User: The target is a bacterial polymerase beta nucleotidyltransferase domain-containing protein.

Target sequence: MIRFKKIPEDIHQKIDLLTDLFTEDFNIIFAYLFGGLVRDKRKPLSDVDLGIYVKNIKGLNYLSLFSKISQILCTDEIDLVVLNSAPISLAGRSLQKRKILIDKDPFLRHKYESRILREFFDFTIKEKEILHRRYGIG

Starting minibinder: MSLKERVKKAAEEGDLGEVIFILHSYALEKYGEEKADEKMEEGREGIEEAMDKNPSENFDMTKESAKILYAVVMKQ

Predicted starting complex, target first:
Amino acid sequence: MIRFKKIPEDIHQKIDLLTDLFTEDFNIIFAYLFGGLVRDKRKPLSDVDLGIYVKNIKGLNYLSLFSKISQILCTDEIDLVVLNSAPISLAGRSLQKRKILIDKDPFLRHKYESRILREFFDFTIKEKEILHRRYGIG
Amino acid sequence: MSLKERVKKAAEEGDLGEVIFILHSYALEKYGEEKADEKMEEGREGIEEAMDKNPSENFDMTKESAKILYAVVMKQ
């Protein structure tokens, strides 16, 4: 979906309010802000890219959480990614430049990030091998 | 553009996949598959150590990975 709505001018202050929401939600272990707003704080057309890592995926009410976040941020220009089950290309992008919003278990977060780093290395290398095989380079 | 400049540019753009791609390609050409794989694994292990030593929310994964992986690949 392509939208040209601007996010609120005070979006970073509103993102700080998510800390309370995430802290109080026992299912959320850690959360990131990533993507364009981490690179350039003043991107009015950027989506708010959020990643969450949860204790219980099956018990997660995704739409309810999205709605609460949207209400706090006063925008629906949000990409809410469940890091537990994200495809490796998306999980790897979340690591490339991210801001930690909450972290209730630094050991678990480090283990997660190490696993994604390993998988992203493999993914990237396999993509290169596919290109080499397809085009016969080298 | 030199290898170092290509890696630095990719890191500044926040493109970890490109950093990995550039350095793996170089290692393959210079050392062959087996040693290139060893270099990439050594680099990944070094990055994990750096992550463990720097739990700061300001840890720049792409730039730190570029520094560490470049150093590992350029060692004989």

All structures and binding outcomes here come from computation rather than measurement.

What does Phe21Tyr+Ile47Phe do to the binder?

Reply: Phe21 rests against the target's Lys128, and Ile47 against its Leu117 and Phe121. The variant is predicted to bind more weakly than the start. It has no reliable pose; added bulk may crowd the interface, but neither mutation is tested alone.

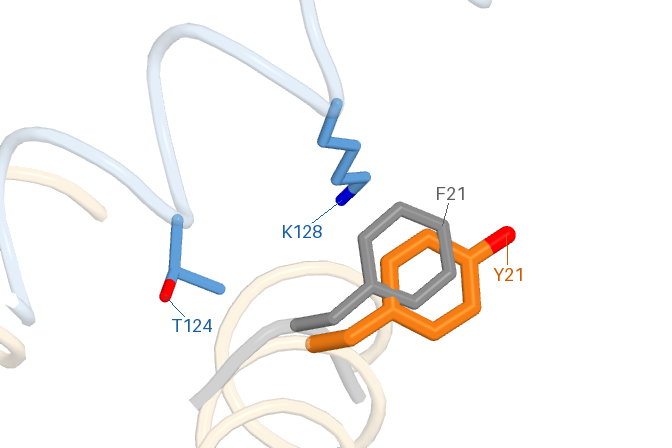
Phe21Tyr near target Thr124 and Lys128, with the old side chain gray, the new one orange and target residues blue. Throughout, dashed lines are the polar contacts of just the one model drawn; the text counts only contacts that most of the models share.

User: What about Asp15Ser+Met61His?

Reply: Asp15, in a loop, grazes target Gln96, while Met61 in helix 4 meets target Leu95 and Leu117. Predicted binding weakens, and the binder's placement becomes uncertain. A polar histidine may suit those leucines poorly, though the mutations cannot be separated.

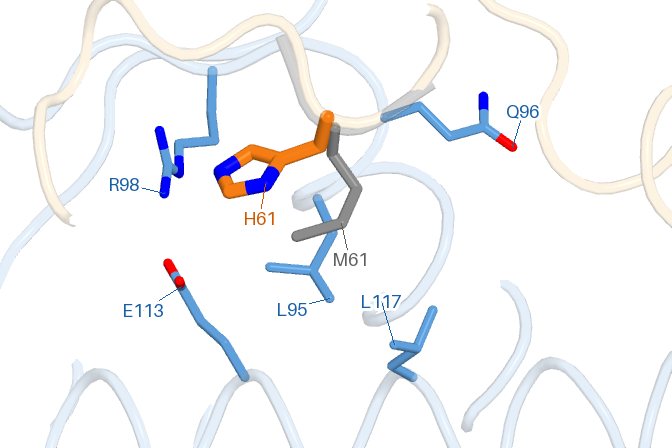
Met61His laid onto the earlier pose, near target Leu95 and Leu117.

User: And Ile20Trp?

Reply: Ile20, in helix 2, nestles among the target's Phe120, Phe121 and Thr124. With tryptophan, the design is predicted to bind more weakly. No convincing pose emerges, perhaps because the double ring is too large for this spot.

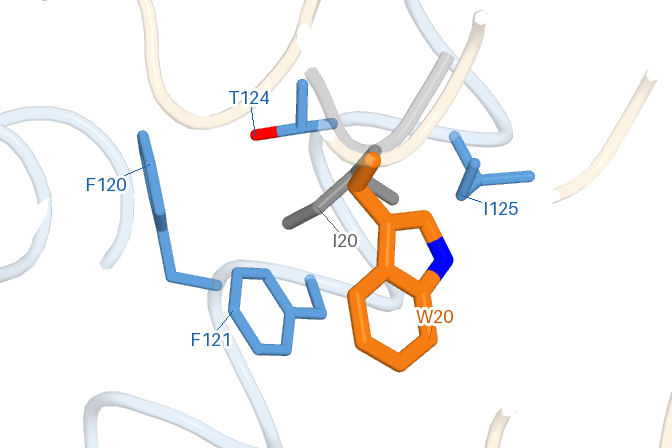
Ile20Trp beside target Phe120, Phe121, Thr124 and Ile125.

User: How does Arg44Leu fare?

Reply: Arg44, in helix 3, lies against target Leu117, Arg118 and Phe121, putting two positive charges close together. This variant is predicted to bind more tightly and becomes the current lead. Leucine keeps all three partners, probably preserving the packing while relieving repulsion from Arg118.

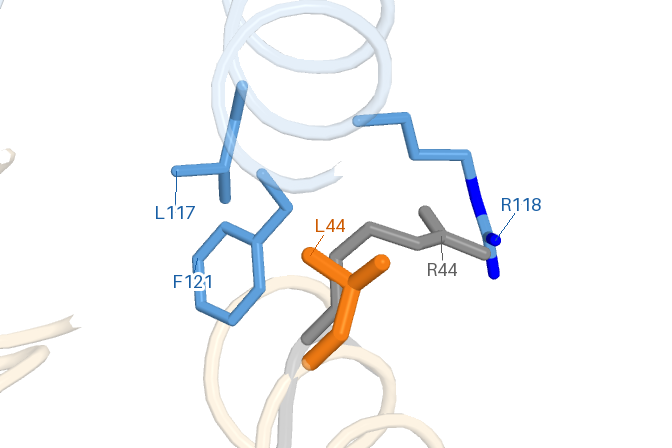
Arg44Leu with target Leu117, Arg118 and Phe121.

User: What happens with Glu12Tyr+Asp15Ser on that lead?

Reply: Glu12, in helix 1, has no lasting target contact, and Asp15 only brushes target Gln96. The pair is predicted to weaken binding. Neither position changes its contacts, although binder Asp60 now meets target Lys97, so the contacts leave the loss unexplained.

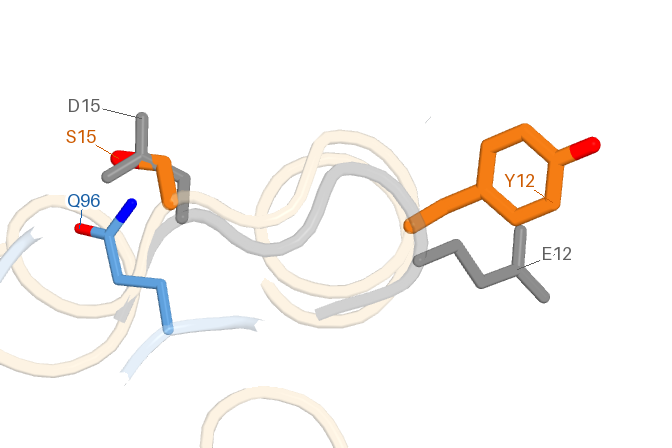
Glu12Tyr+Asp15Ser, shown with target Gln96.

User: What does His24Phe do?

Reply: His24, in helix 2, touches target Ile125. The mutant is predicted to bind more weakly. Phenylalanine also reaches target Lys128 and Glu129, but binder Met61 loses target Leu95, and binder Asp37 nears the like-charged Glu129. Those costs may outweigh the wider contact.

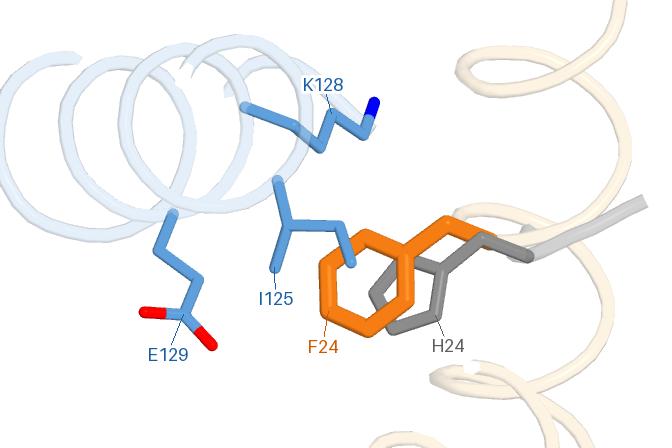
His24Phe near target Ile125, Lys128 and Glu129.

User: And Leu44Ser?

Reply: Leu44 covers the target's Leu117, Arg118 and Phe121. With serine, the design is predicted to bind far more weakly and has no dependable pose. A short polar side chain probably cannot supply the packing that leucine or arginine's long stem provides.

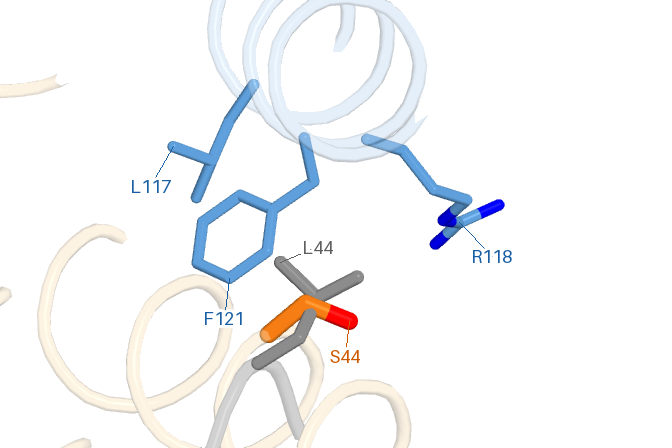
Leu44Ser with target Leu117, Arg118 and Phe121.

User: How about Phe21Ile?

Reply: Phe21, in helix 2, leans on target Lys128. Tighter binding is predicted, making this the current lead, with Leu44 retained. Isoleucine keeps Lys128 and adds target Thr124, suggesting that a compact, branched side chain fits this helix surface better than a ring.

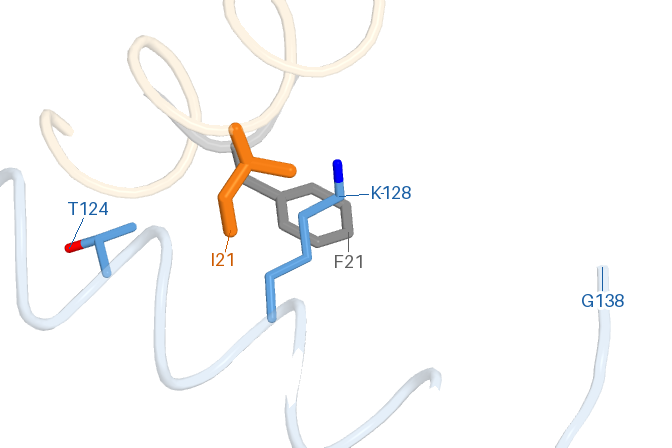
Phe21Ile beside target Thr124 and Lys128.

User: What comes of Glu41Lys?

Reply: Glu41, in helix 3, forms a salt bridge with target Arg118. The charge-reversed variant is predicted to bind more weakly. Lysine finds no steady partner, so the lost bridge is the likely cause.

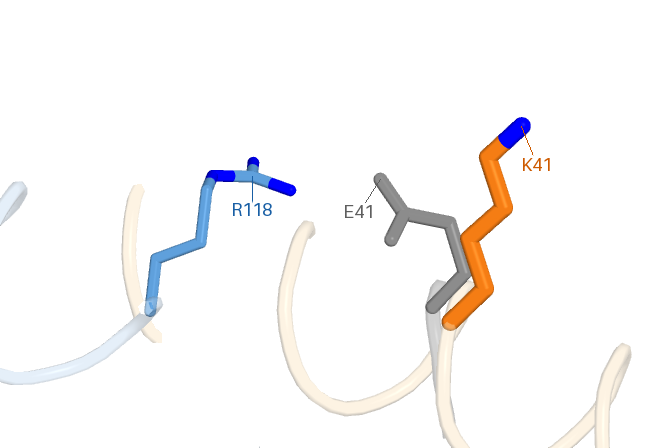
Glu41Lys with target Arg118.

User: And the Leu16Phe+Ile20Leu trial?

Reply: In helix 2, Leu16 touches target Gln96 and Phe120, while Ile20 now spans target Phe120, Phe121, Thr124 and Ile125. This design is predicted to bind much more weakly. Phe16 adds target Leu117, but Leu20 keeps only Phe121. Binder Gly14 also loses its backbone hydrogen bond to Gln96, and binder Leu44 and Ile47 lose some packing. The new shapes seem to disturb a close fit, though either mutation could be responsible.

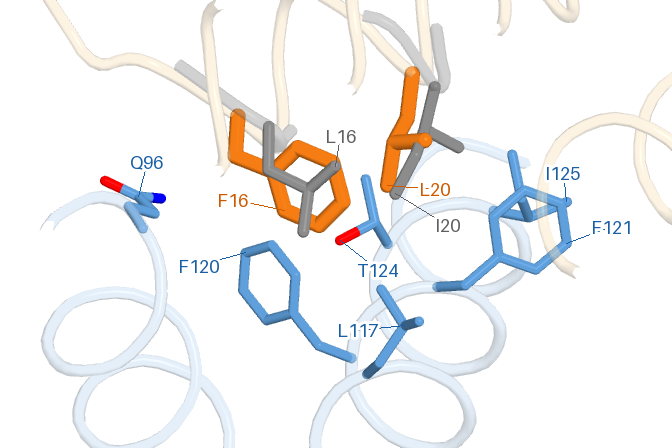
Leu16Phe+Ile20Leu among target Gln96, Leu117, Phe120, Phe121, Thr124 and Ile125.

User: What about Asp15Asn+Leu69Ile?

Reply: Asp15 skims target Gln96, and Leu69 in helix 4 sits against target Phe121. Binding is predicted to be weaker. Both replacements keep the same partners, so the contacts offer no explanation.

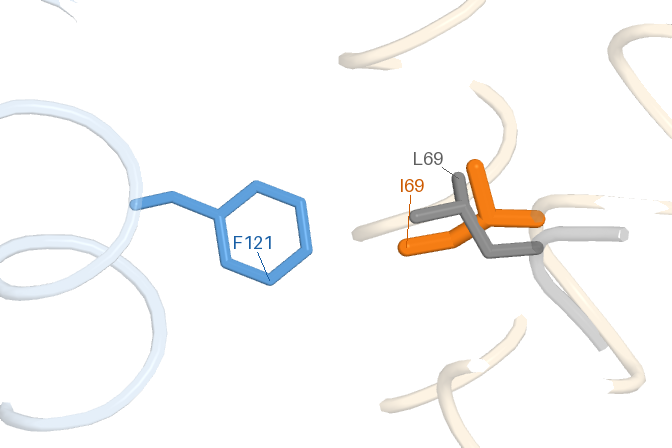
Leu69Ile beside target Phe121.

User: How does Leu16Gln turn out?

Reply: Leu16 lies against the target's Gln96 and Phe120. The variant is predicted to bind far more weakly, in a shifted pose. Gln16 touches target Leu95 and Leu117 and hydrogen-bonds to target Glu113 and the Leu95 backbone, while binder Ile20 and Ile21 both lose target Thr124. The new polar contacts apparently cannot replace a hydrophobic anchor that positions helix 2.

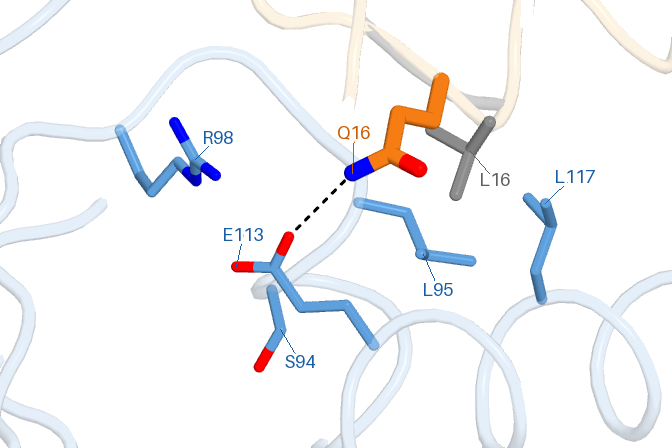
Leu16Gln near target Leu95, Glu113 and Leu117, with the old binder laid onto the new pose.

User: And His24Met?

Reply: His24 contacts target Ile125. Methionine is predicted to weaken binding, though it touches the same residue. The contacts do not show why, but neither nonpolar replacement improves on histidine.

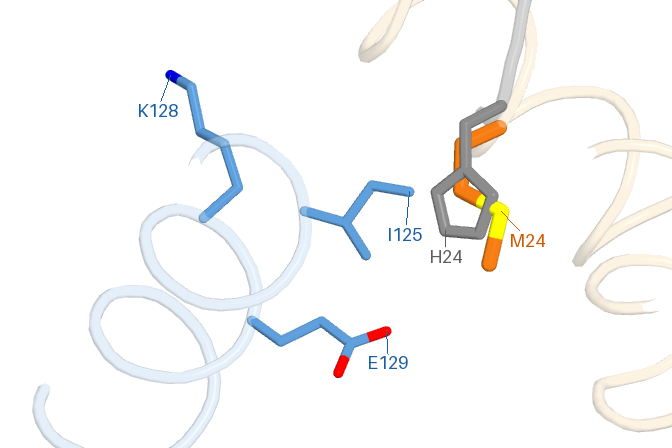
His24Met near target Ile125, Lys128 and Glu129.

User: What does Pro55Arg change?

Reply: Pro55, in a loop, makes only glancing contact with target Arg109. Predicted binding is about the same, so the current lead stays. Arg55 makes a backbone hydrogen bond to Arg109, which seems to bring little net benefit.

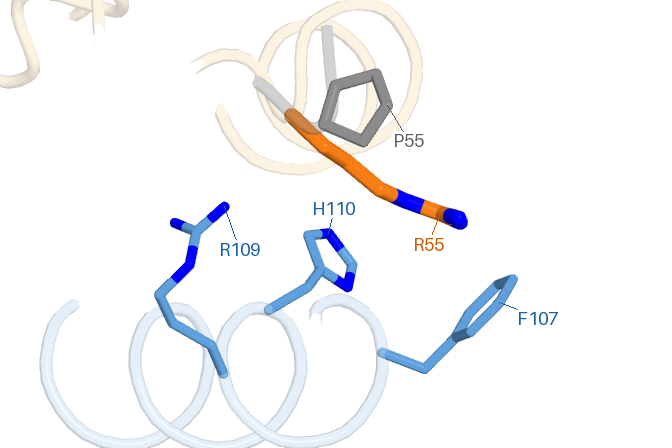
Pro55Arg with target Phe107, Arg109 and His110.

User: How about Met40Tyr?

Reply: Met40, in helix 3, presses on target Phe121. The tyrosine variant is predicted to bind more weakly. Yet it keeps Phe121, adds target Ile125 and hydrogen-bonds to target Asp122, while binder His24 gains a hydrogen bond to target Lys128. These gains do not explain the result; accommodating a rigid ring and burying its hydroxyl may carry a cost.

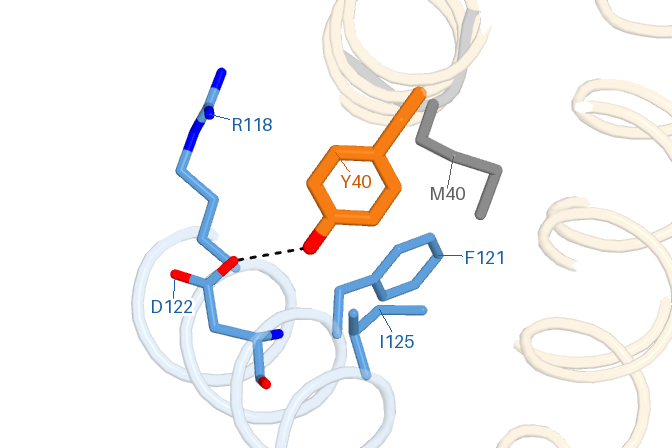
Met40Tyr among target Arg118, Phe121, Asp122 and Ile125.

User: What happens with Leu44Lys+Glu48Leu?

Reply: Leu44 meets target Leu117, Arg118 and Phe121. Glu48, one helical turn along, hydrogen-bonds to target Ser114 and forms a salt bridge with Arg118. The double mutant is predicted to bind more tightly and becomes the current lead.

Lys44 keeps Phe121 and pairs with target Asp122, despite lying near the positive Arg118, while Leu48 settles against Ser114 and Leu117. Binder Glu45 now bridges to Arg118, as binder Glu41 loses that bridge and nears the negative Asp122. Binder Met40 gains target Ile125, binder His24 loses it, and binder Ile20 loses target Phe120. Plausibly, Leu48 takes over covering Leu117 while the new salt bridges offset the repulsions, but neither mutation can be credited alone.

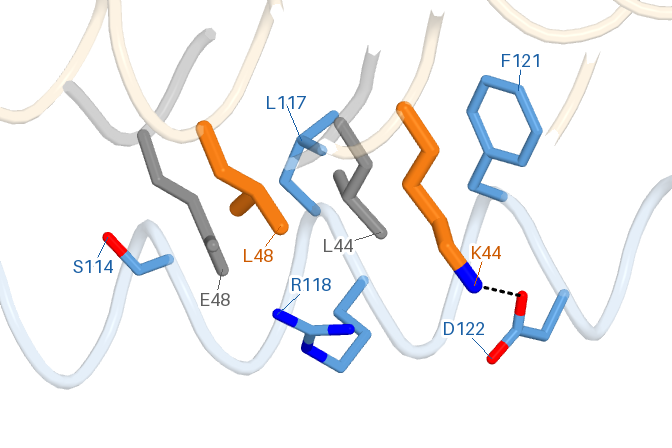
Leu44Lys+Glu48Leu with target Ser114, Leu117, Arg118, Phe121 and Asp122.

User: And Leu69Lys?

Reply: Leu69 abuts target Phe121. Far weaker binding is predicted, with no trustworthy pose. Lysine probably puts an unpaired charge into a hydrophobic cluster, which could also unsettle the binder's fold.

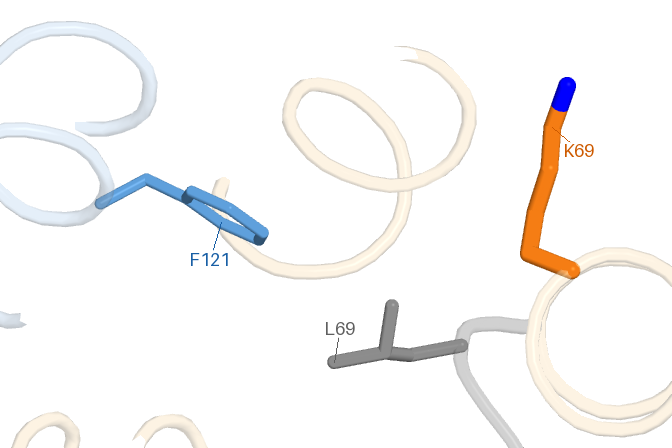
Leu69Lys laid onto the earlier pose, beside target Phe121.

User: What about Ile20Phe+Pro55Ser?

Reply: In the current lead, Ile20 touches target Phe121, Thr124 and Ile125, while Pro55 rests on target His110 and makes a backbone hydrogen bond to target Arg109. The variant is predicted to bind much more weakly and cannot be placed with confidence. Crowding at binder position 20 would agree with the Ile20Trp trial, but a loosened loop may also contribute.

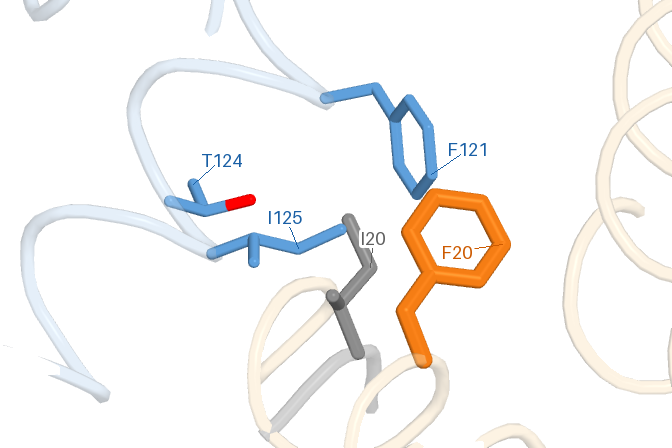
Ile20Phe near target Phe121, Thr124 and Ile125.

User: Which design is best overall?

Reply: The one carrying Phe21Ile+Arg44Lys+Glu48Leu. It is predicted to bind far more tightly than the start, with a confidently modelled interface.

Final sequence: MSLKERVKKAAEEGDLGEVIIILHSYALEKYGEEKADEKMEEGKEGILEAMDKNPSENFDMTKESAKILYAVVMKQ

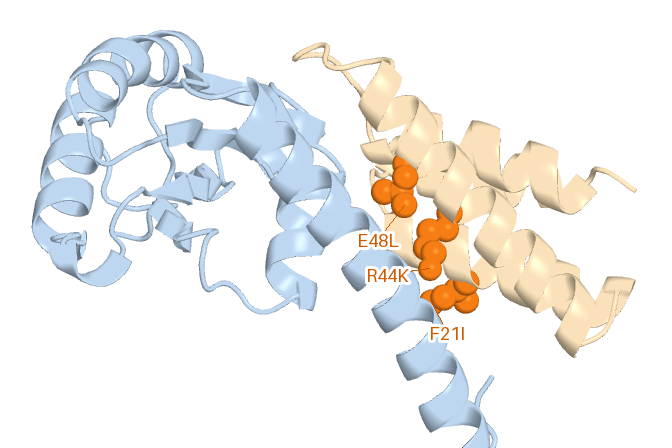
The whole final complex, with the target pale blue, the binder pale orange and side chains that differ from the start as orange spheres.

User: What does this target want from a binder?

Reply: The predictions favor well-fitted nonpolar coverage of the target helix bearing Leu117, Phe120, Phe121, Thr124 and Ile125. Binder Ile20, Met40, Lys44 and Leu69 surround Phe121; binder Ile47, Leu48, Met51 and Met61 cover Leu117; and binder Leu16 meets Phe120. Backbone hydrogen bonds hold target Gln96 alongside this patch.

On the binder, they favor leucine at 16 and 69, isoleucine at 20 and 21, histidine at 24 and methionine at 40. Position 44 appears to need enough hydrocarbon to reach Phe121, from leucine or from lysine in combination with Leu48. They also favor an acidic partner for target Arg118, supplied by binder Glu45 in the best design.

They argue against large rings at binder positions 20 and 40, glutamine at 16, serine at 44 and lysine at 69, and against reversing a charge that forms a salt bridge. Extra contacts alone are a poor guide, since several variants gain them and are still predicted to bind more weakly.